Researcher: Which surface does this nanobody cover? The target is the KH type-2 domain of small ribosomal subunit protein uS3 from Chlorobium chlorochromatii.

Target: IRNYVLARLKKERAGIARINIERTTKHVKINIYAARPGAVVGRKGEEINNLSQELSRIIGKEVKIDVVEVI

Starting nanobody: QVQLQESGGGLVMTGGSLRLSCAVSGRTLNVALVAWFRQAPGKEREFVSGMNWDDGSTYSADSVKDRFTISRDKTKNTVYLQMNSLKPEDTAVYYCAANLYGLRSGRYDSDSFAYWGQGTQVTVSS

Predicted complex (target, then binder):
Amino acid sequence: IRNYVLARLKKERAGIARINIERTTKHVKINIYAARPGAVVGRKGEEINNLSQELSRIIGKEVKIDVVEVI
Amino acid sequence: QVQLQESGGGLVMTGGSLRLSCAVSGRTLNVALVAWFRQAPGKEREFVSGMNWDDGSTYSADSVKDRFTISRDKTKNTVYLQMNSLKPEDTAVYYCAANLYGLRSGRYDSDSFAYWGQGTQVTVSS
Repeated sequence: IRNYVLARLKKERAGIARINIERTTKHVKINIYAARPGAVVGRKGEEINNLSQELSRIIGKEVKIDVVEVI
Repeated sequence: QVQLQESGGGLVMTGGSLRLSCAVSGRTLNVALVAWFRQAPGKEREFVSGMNWDDGSTYSADSVKDRFTISRDKTKNTVYLQMNSLKPEDTAVYYCAANLYGLRSGRYDSDSFAYWGQGTQVTVSS
């Protein structure tokens, strides 16, 4: 999962420092720590919505994504 | 889809208070973030305050953080902006906006929000 997120996102543009993944029987929670959260979210949330759909299909569970700004 | 409706705007004297409301309807179970923006005439829309829906964590612009408080009514899908110690420079149209993703940042870009209300006018007179 972690490697898929890094490959799917342009790590350099977003300034991704860390990805934390928490799993339950029903959900996967993904916390993306980025210097430029706008690059992760995309215009009107398009990039992050696409990533969420891709991961949910691959994993077979509901995926909840949270983007955290870091300095 | 998610629909947003602001209310509570009006005319108030400098130093006064107002509480704005944002009623959230539609597919509200997917809402992850609600935020307030404002736009004064001839200026760009700017972030005021935001709340992550799941745990209630909040972020506010430095210019308002000591005067404005964002909150919600857990039972009504309604977010509030309590505005105290109002100044003429707070005069603007206030918009609420929503996203389906959590965003924990001290600064929010209006271009990152998918759903918007129609706005409510707040006018602060001398």

Modeller: It covers a strand, a neighbouring helix and a loop, using CDR3. Binder G102 and R104 pair backbones with the target strand between I65 and E69, and Y101 rests against target helix residue I48. Binder D111 forms a salt bridge to R43 and a backbone hydrogen bond to K44 in the target loop. Numbering is sequential along each chain, with no antibody scheme. All structures and binding outcomes here are computed, not measured.

Researcher: Call the best design so far the template, with each candidate made from it. Would the CDR3 mutation N99R bind less well than the starting template?

Modeller: Yes, it is predicted to bind less well. Binder N99 has no steady target contact, yet with arginine the nanobody has no reliable placement. The long, charged side chain may disturb CDR3, but the contacts do not explain the loss. N99 stays.

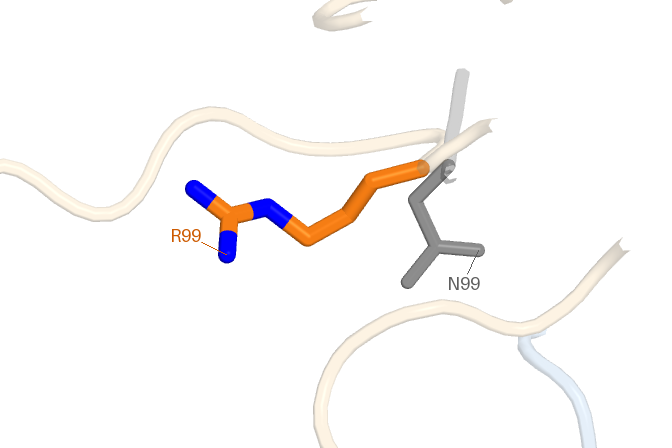
N99R, with no target residue near enough to draw; close-ups show old side chains in gray, new ones in orange and target residues in blue. Each close-up shows one of several predicted models, with close polar atoms joined by dashes; the text follows the consensus of the predictions, so the two can differ.

Researcher: Can L29S, in CDR1, be regarded as beneficial?

Modeller: Yes, predicted binding improves, and this becomes the template. Neither leucine nor serine holds a steady contact with the target, so any benefit is presumably indirect, perhaps through the shape of CDR1.

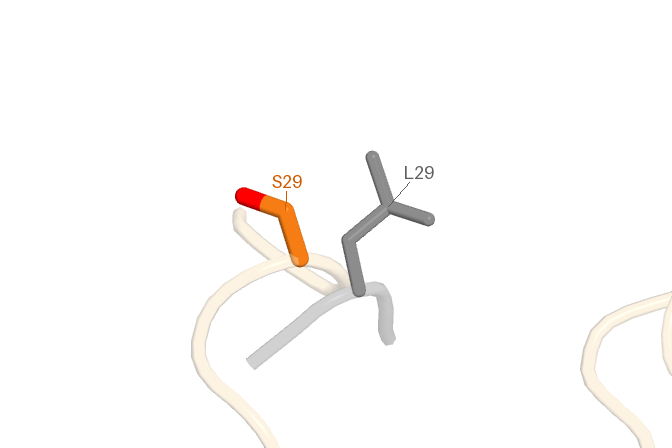
L29S, with no target residue close enough to appear.

Researcher: How does a candidate with G102W, L103S and G106L, all in CDR3, compare with the template?

Modeller: It outperforms it in predicted affinity, and all three are carried forward. W102 keeps glycine's backbone pairing with target I65 and V67, though not its bond to D66. S103 lies against V67 as leucine did and adds a hydrogen bond to its backbone. Position 106 trades a backbone bond to target E69 for nonpolar contact with P37 and V41.

The pose also shifts. Binder N30 gains hydrogen bonds to target S52, while R104 loses its D66 salt bridge and V67 pairing. Like charges separate at binder D54 and target D66, but meet at binder R27 and target R57. No single mutation can take the credit.

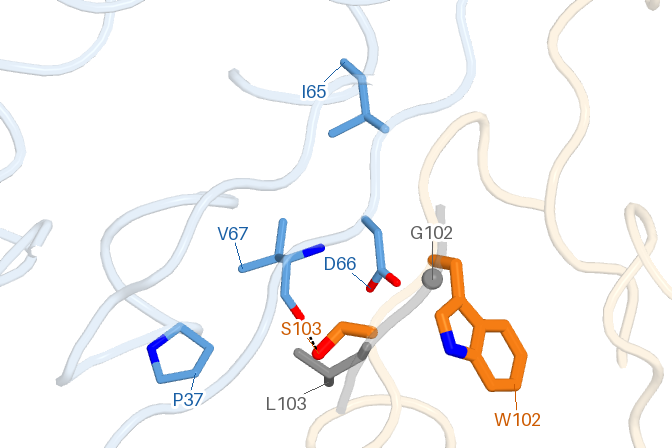
G102W and L103S, with target P37, I65, D66 and V67.

Researcher: Can I order L106Y without worrying about losing binding?

Modeller: No, predicted binding drops. Tyrosine keeps leucine's contacts with target P37 and V41, and adds contact and a backbone hydrogen bond at G38. However, binder S103 loses its hold on target V67. The larger ring may nudge CDR3 away from the strand, outweighing other new contacts. L106 stays.

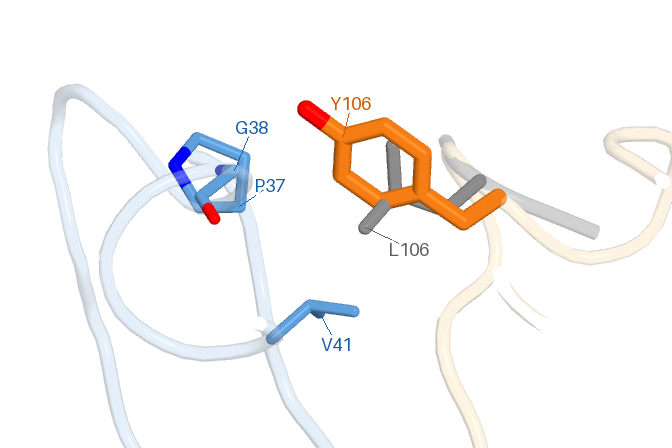
L106Y beside target P37, G38 and V41.

Researcher: Would N30K, in CDR1, bind less well than the template?

Modeller: Yes, far less well in the prediction. Binder N30 hydrogen-bonds to the side chain of target S52 and the backbones of S52 and V63, linking helix and strand. With lysine, no dependable pose emerges. A short amide both donates and accepts hydrogen bonds, which a long, donor-only lysine probably cannot replace.

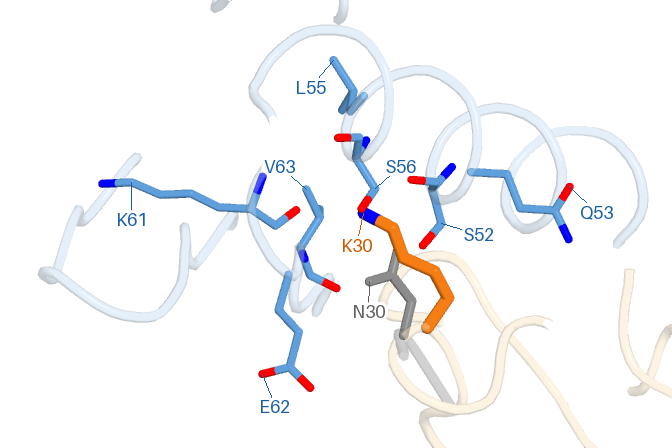
N30K laid onto the template's pose, near target S52, S56, E62 and V63.

Researcher: Is L100S, in CDR3, beneficial for engaging the target?

Modeller: No, it is predicted to be severely detrimental. Binder L100 lies along target helix residues N49, S52 and Q53, with its backbone hydrogen-bonded to N49 and S52. The serine candidate finds no convincing placement. Leucine's nonpolar bulk probably shelters those bonds and seats the loop.

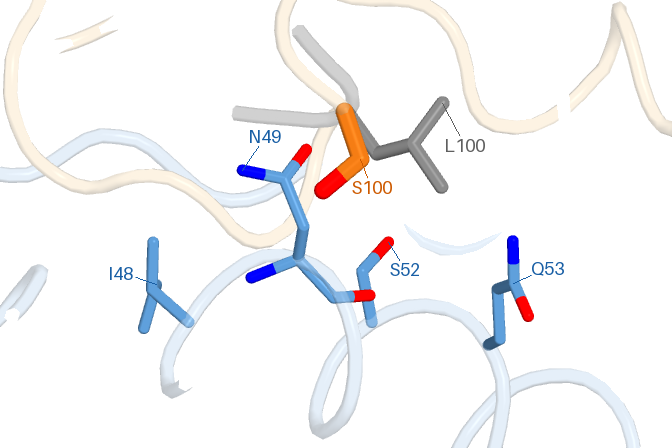
L100S superimposed on the template's pose, with target I48, N49, S52 and Q53.

Researcher: How does D111P compare with the template?

Modeller: It falls far short in predicted affinity. Binder D111 makes a backbone hydrogen bond with target K44, and with proline the complex becomes uncertain. Proline lacks an amide hydrogen and restricts the backbone, and either feature could spoil that pairing.

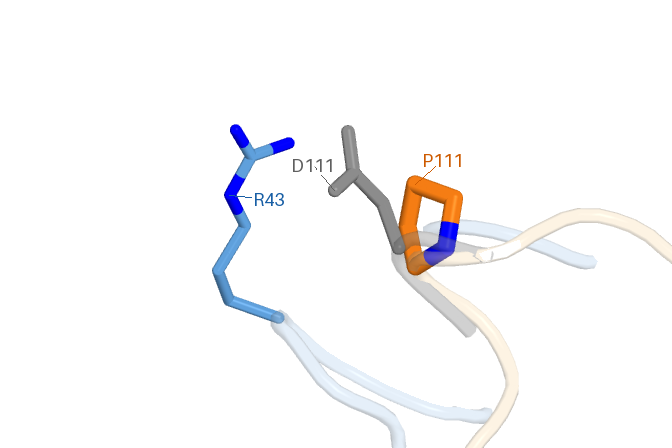
D111P placed on the template's pose, beside target R43.

Researcher: Can I order Y101M without risking binding?

Modeller: No, predicted binding drops sharply. Binder Y101 sits among target V41, I48, N49 and I65, a largely hydrophobic patch between helices and strand. The methionine candidate has no trustworthy pose. Methionine is nonpolar too, so the missing feature may be the broad, rigid ring.

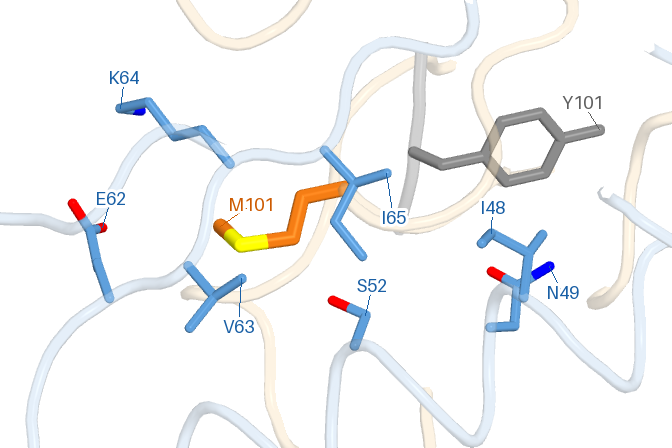
Y101M overlaid on the template's pose, near target I48, N49, S52 and I65.

Researcher: Would Y101D bind less well than the template?

Modeller: Yes, predicted binding is far weaker, again without a settled pose. Aspartate removes the ring and would put a charge near target I48 and I65, where shedding its water is probably costly. Y101 stays.

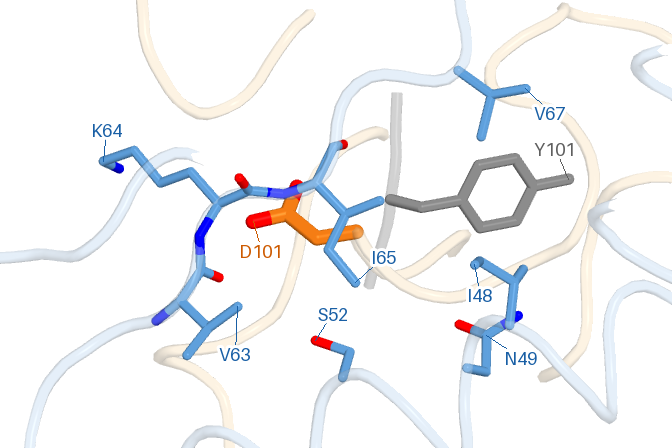
Y101D laid onto the template's pose, near target I48, N49, I65 and V67.

Researcher: Can Y101F be regarded as beneficial?

Modeller: No, it is inconsequential in the prediction. Phenylalanine meets target V41, I48, N49 and I65 just as tyrosine does. Taken with methionine and aspartate, this suggests that the ring matters and the hydroxyl is dispensable. The template keeps tyrosine.

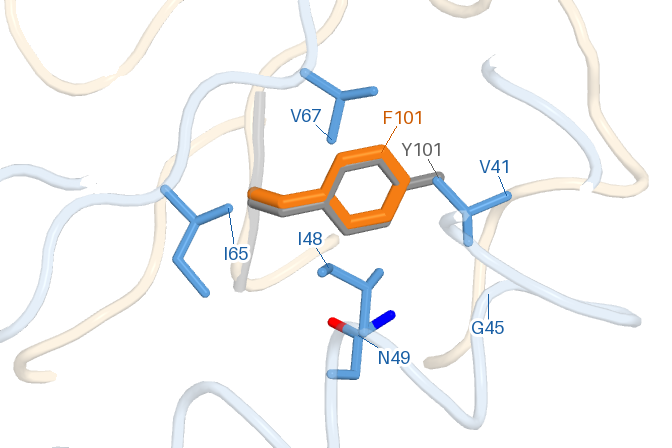
Y101F among target V41, G45, I48, N49, I65 and V67.

Researcher: How does L106F compare in affinity?

Modeller: It is predicted to fall short of the template. Phenylalanine adds target G38 to leucine's P37 and V41 contacts, and binder S105 gains a hydrogen bond to target E69. But binder S103 loses its bond to the V67 backbone, and binder D54 its salt bridge with target K64. Both aromatics at 106 cost that S103 bond, which points to ring bulk as the problem.

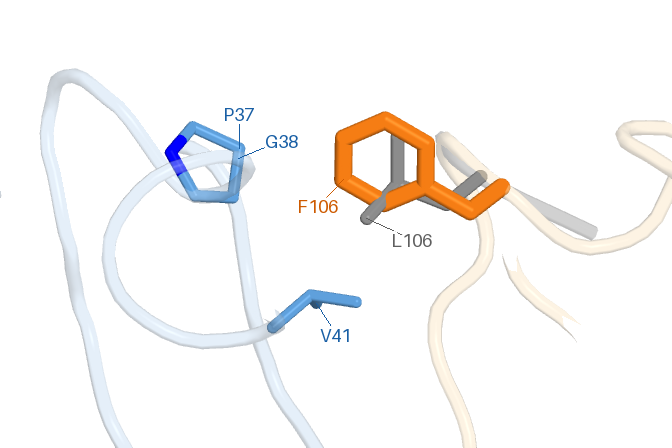
L106F next to target P37, G38 and V41.

Researcher: Can I order L100H and expect to keep binding?

Modeller: No, binding is expected to fall steeply. Leucine's fit against target N49, S52 and Q53 gives way to a complex with no clear arrangement. Histidine has bulk that serine lacks, but both are polar, so this position appears to need nonpolar character. L100 stays.

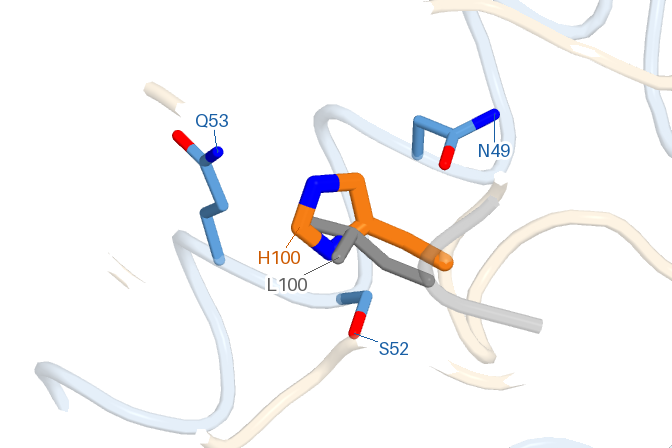
L100H superimposed on the template's pose, with target N49, S52 and Q53.

Researcher: Would N99D bind less well than the template?

Modeller: Yes, much less well by prediction. In this template binder N99 hydrogen-bonds to target N49, whereas the aspartate candidate cannot be placed reliably. Aspartate is similar in size but charged, and its side chain cannot donate a hydrogen bond. Since arginine also fares poorly in the starting design, a neutral amide seems preferred.

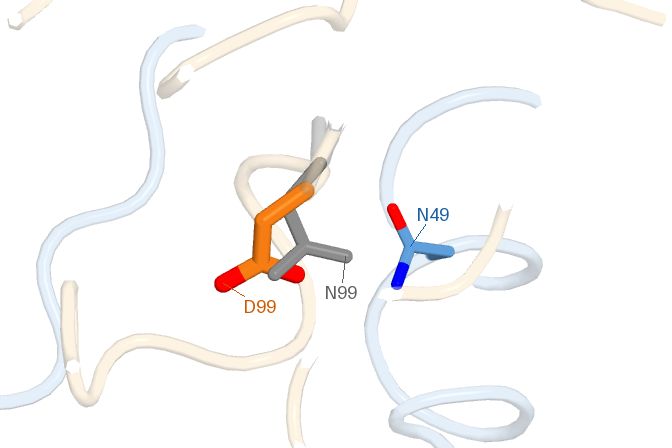
N99D placed on the template's pose, beside target N49.

Researcher: Are S29D, Y101F and L106D beneficial together?

Modeller: No, they are predicted to be strongly detrimental. F101 keeps the ring's contacts. D29, like serine, only grazes the target, but brings a negative charge near target E62. D106 merely brushes P37, G38 and V41, losing leucine's snug fit, and binder S103 and S105 lose contact with target V67 and E69. Y101F alone is neutral, so suspicion falls on the aspartates, though their effects cannot be separated.

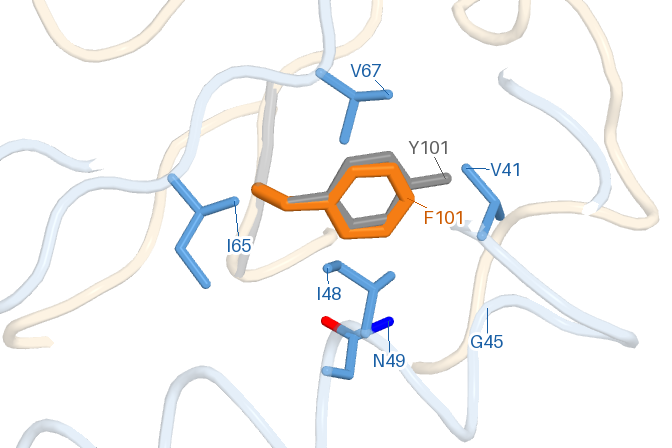
The Y101F mutation of this candidate, with target V41, I48, N49 and I65.

Researcher: How does R27K, in CDR1, compare with the template?

Modeller: It matches it closely in predicted affinity. Binder R27 lies near the similarly charged target R57, while lysine makes no steady contact. That apparent repulsion seems to cost little, and R27 stays.

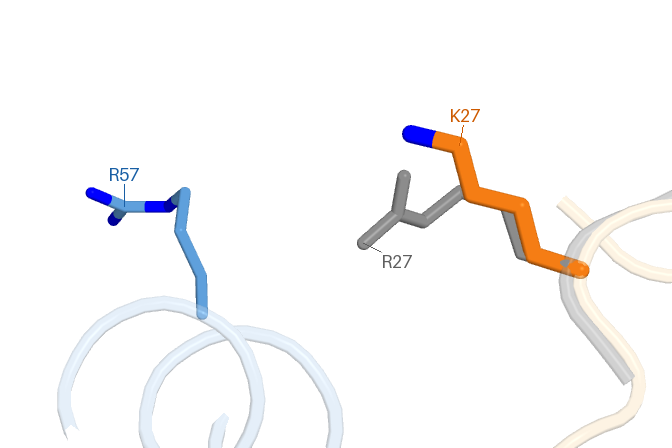
R27K with target R57.

Researcher: Can I order S112K, in CDR3, without losing binding?

Modeller: Yes, predicted binding improves, making this the template. Serine only skims target V41, K44 and G45, whereas lysine lies against G38 and V41. No salt bridge appears, so its long hydrocarbon stem probably helps by covering that patch. Binder L106 also reaches target G38 and S29 settles against E62, though Y101 loses contact with N49.

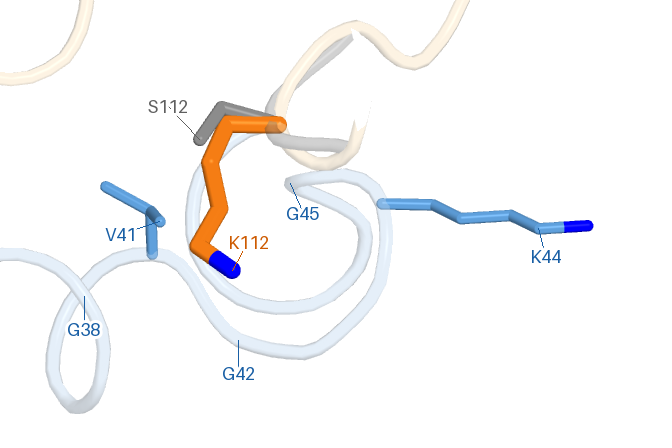
S112K near target G38, V41, G42, K44 and G45.

Researcher: Would S29A, L100F and D111E together bind less well than the template?

Modeller: Yes, they are predicted to, so none is kept. Each preserves its predecessor's target contacts: A29 with E62, F100 with N49, S52 and Q53, and E111 with the K44 backbone. Elsewhere, binder Q1 and R27 gain contact with target Q53, but N30 loses its grip on V63 and K112 leaves G38. Those losses may explain the decline, which cannot be pinned on one mutation.

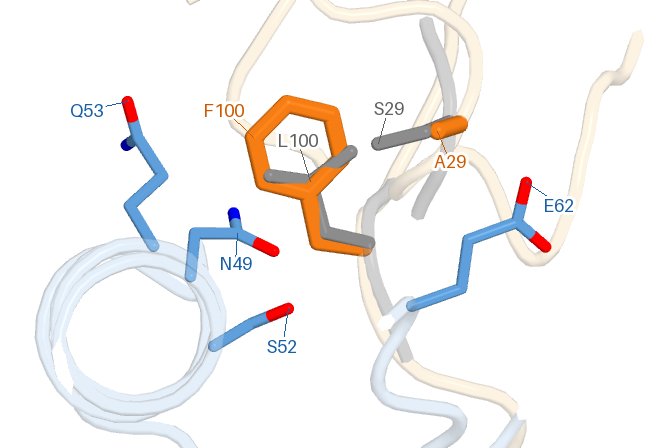
L100F and S29A, with target N49, S52, Q53 and E62.

Researcher: Can A114L, in CDR3, be regarded as beneficial?

Modeller: Yes, it is predicted to help, and it joins the template. Leucine keeps alanine's backbone bond with target K44 and contact with N49, and extends to E46. Binder Y101 regains N49 as L100 loses its packing there. The larger side chain probably covers the start of this helix more fully.

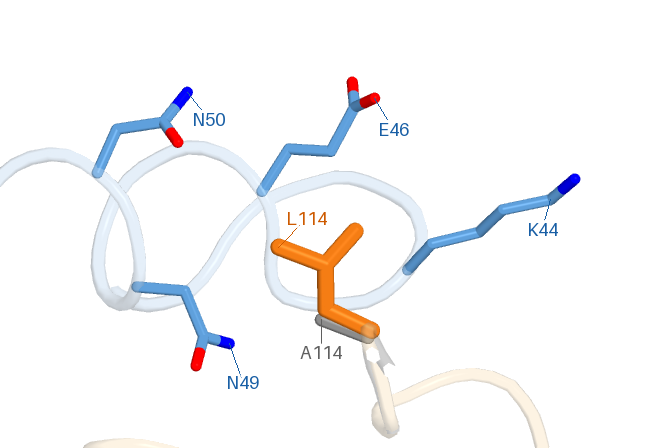
A114L beside target K44, E46, N49 and N50.

Researcher: How does the CDR3 combination Y101F, S105A and Y108D compare?

Modeller: It outperforms the template in predicted affinity, and all three are kept. F101 retains tyrosine's contacts and adds target G45. A105 rests on target E69 as serine did, and position 108 has no steady contact before or after. Y101F alone is neutral in an earlier template, and these small contact changes leave the source of the gain unclear.

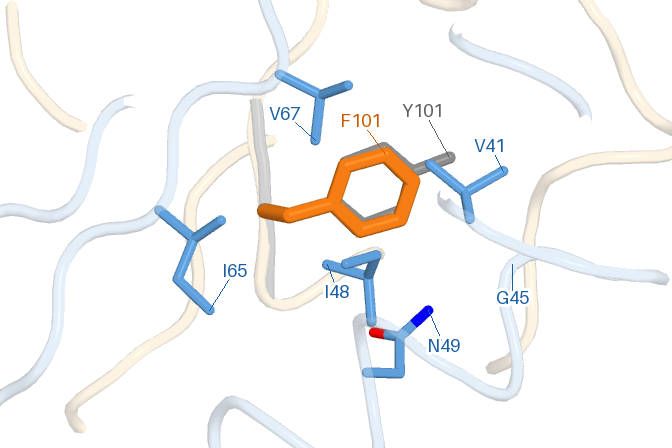
The Y101F mutation of this candidate, with target V41, G45, I48, N49 and I65.

Researcher: Which design is best overall?

Modeller: That last candidate, with a confidently modelled interface and far better predicted binding than the start. It carries L29S, Y101F, G102W, L103S, S105A, G106L, Y108D, S112K and A114L.

Final nanobody: QVQLQESGGGLVMTGGSLRLSCAVSGRTSNVALVAWFRQAPGKEREFVSGMNWDDGSTYSADSVKDRFTISRDKTKNTVYLQMNSLKPEDTAVYYCAANLFWSRALRDDSDKFLYWGQGTQVTVSS

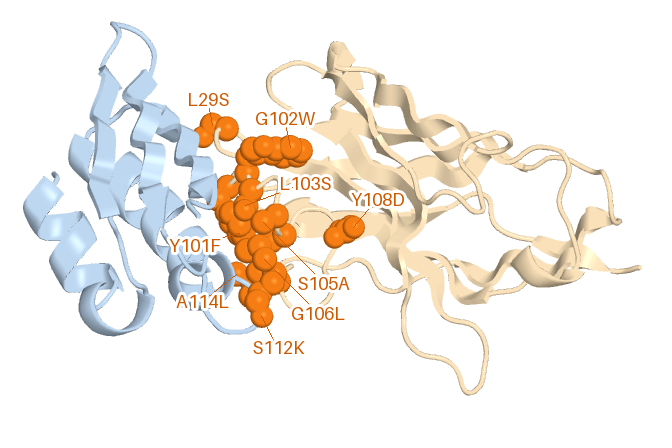
The final complex, with the target pale blue, the binder pale orange and side chains that differ from the start as orange spheres.

Researcher: What does this target want from a binder?

Modeller: The predictions favor an aromatic ring at binder 101, against target V41, I48 and I65, and leucine at 100 along the helix. They favor asparagines at 30 and 99, hydrogen-bonding to target S52 and V63, and to N49, respectively. Leucine at 106 and lysine at 112 cover target G38 and V41, while leucine at 114 covers E46 and N49.

The favored design also pairs binder 102 with the backbone of target I65 and V67, and 111 and 114 with that of K44. Binder S103 bonds to target V67, and D54 forms a salt bridge with K64.

The predictions argue against charges at 99, lysine at 30, polar residues at 100, losing the ring at 101, proline at 111, and aromatics or possibly aspartate at 106. Extra contacts at one position appear to help only when the surrounding interface stays largely intact.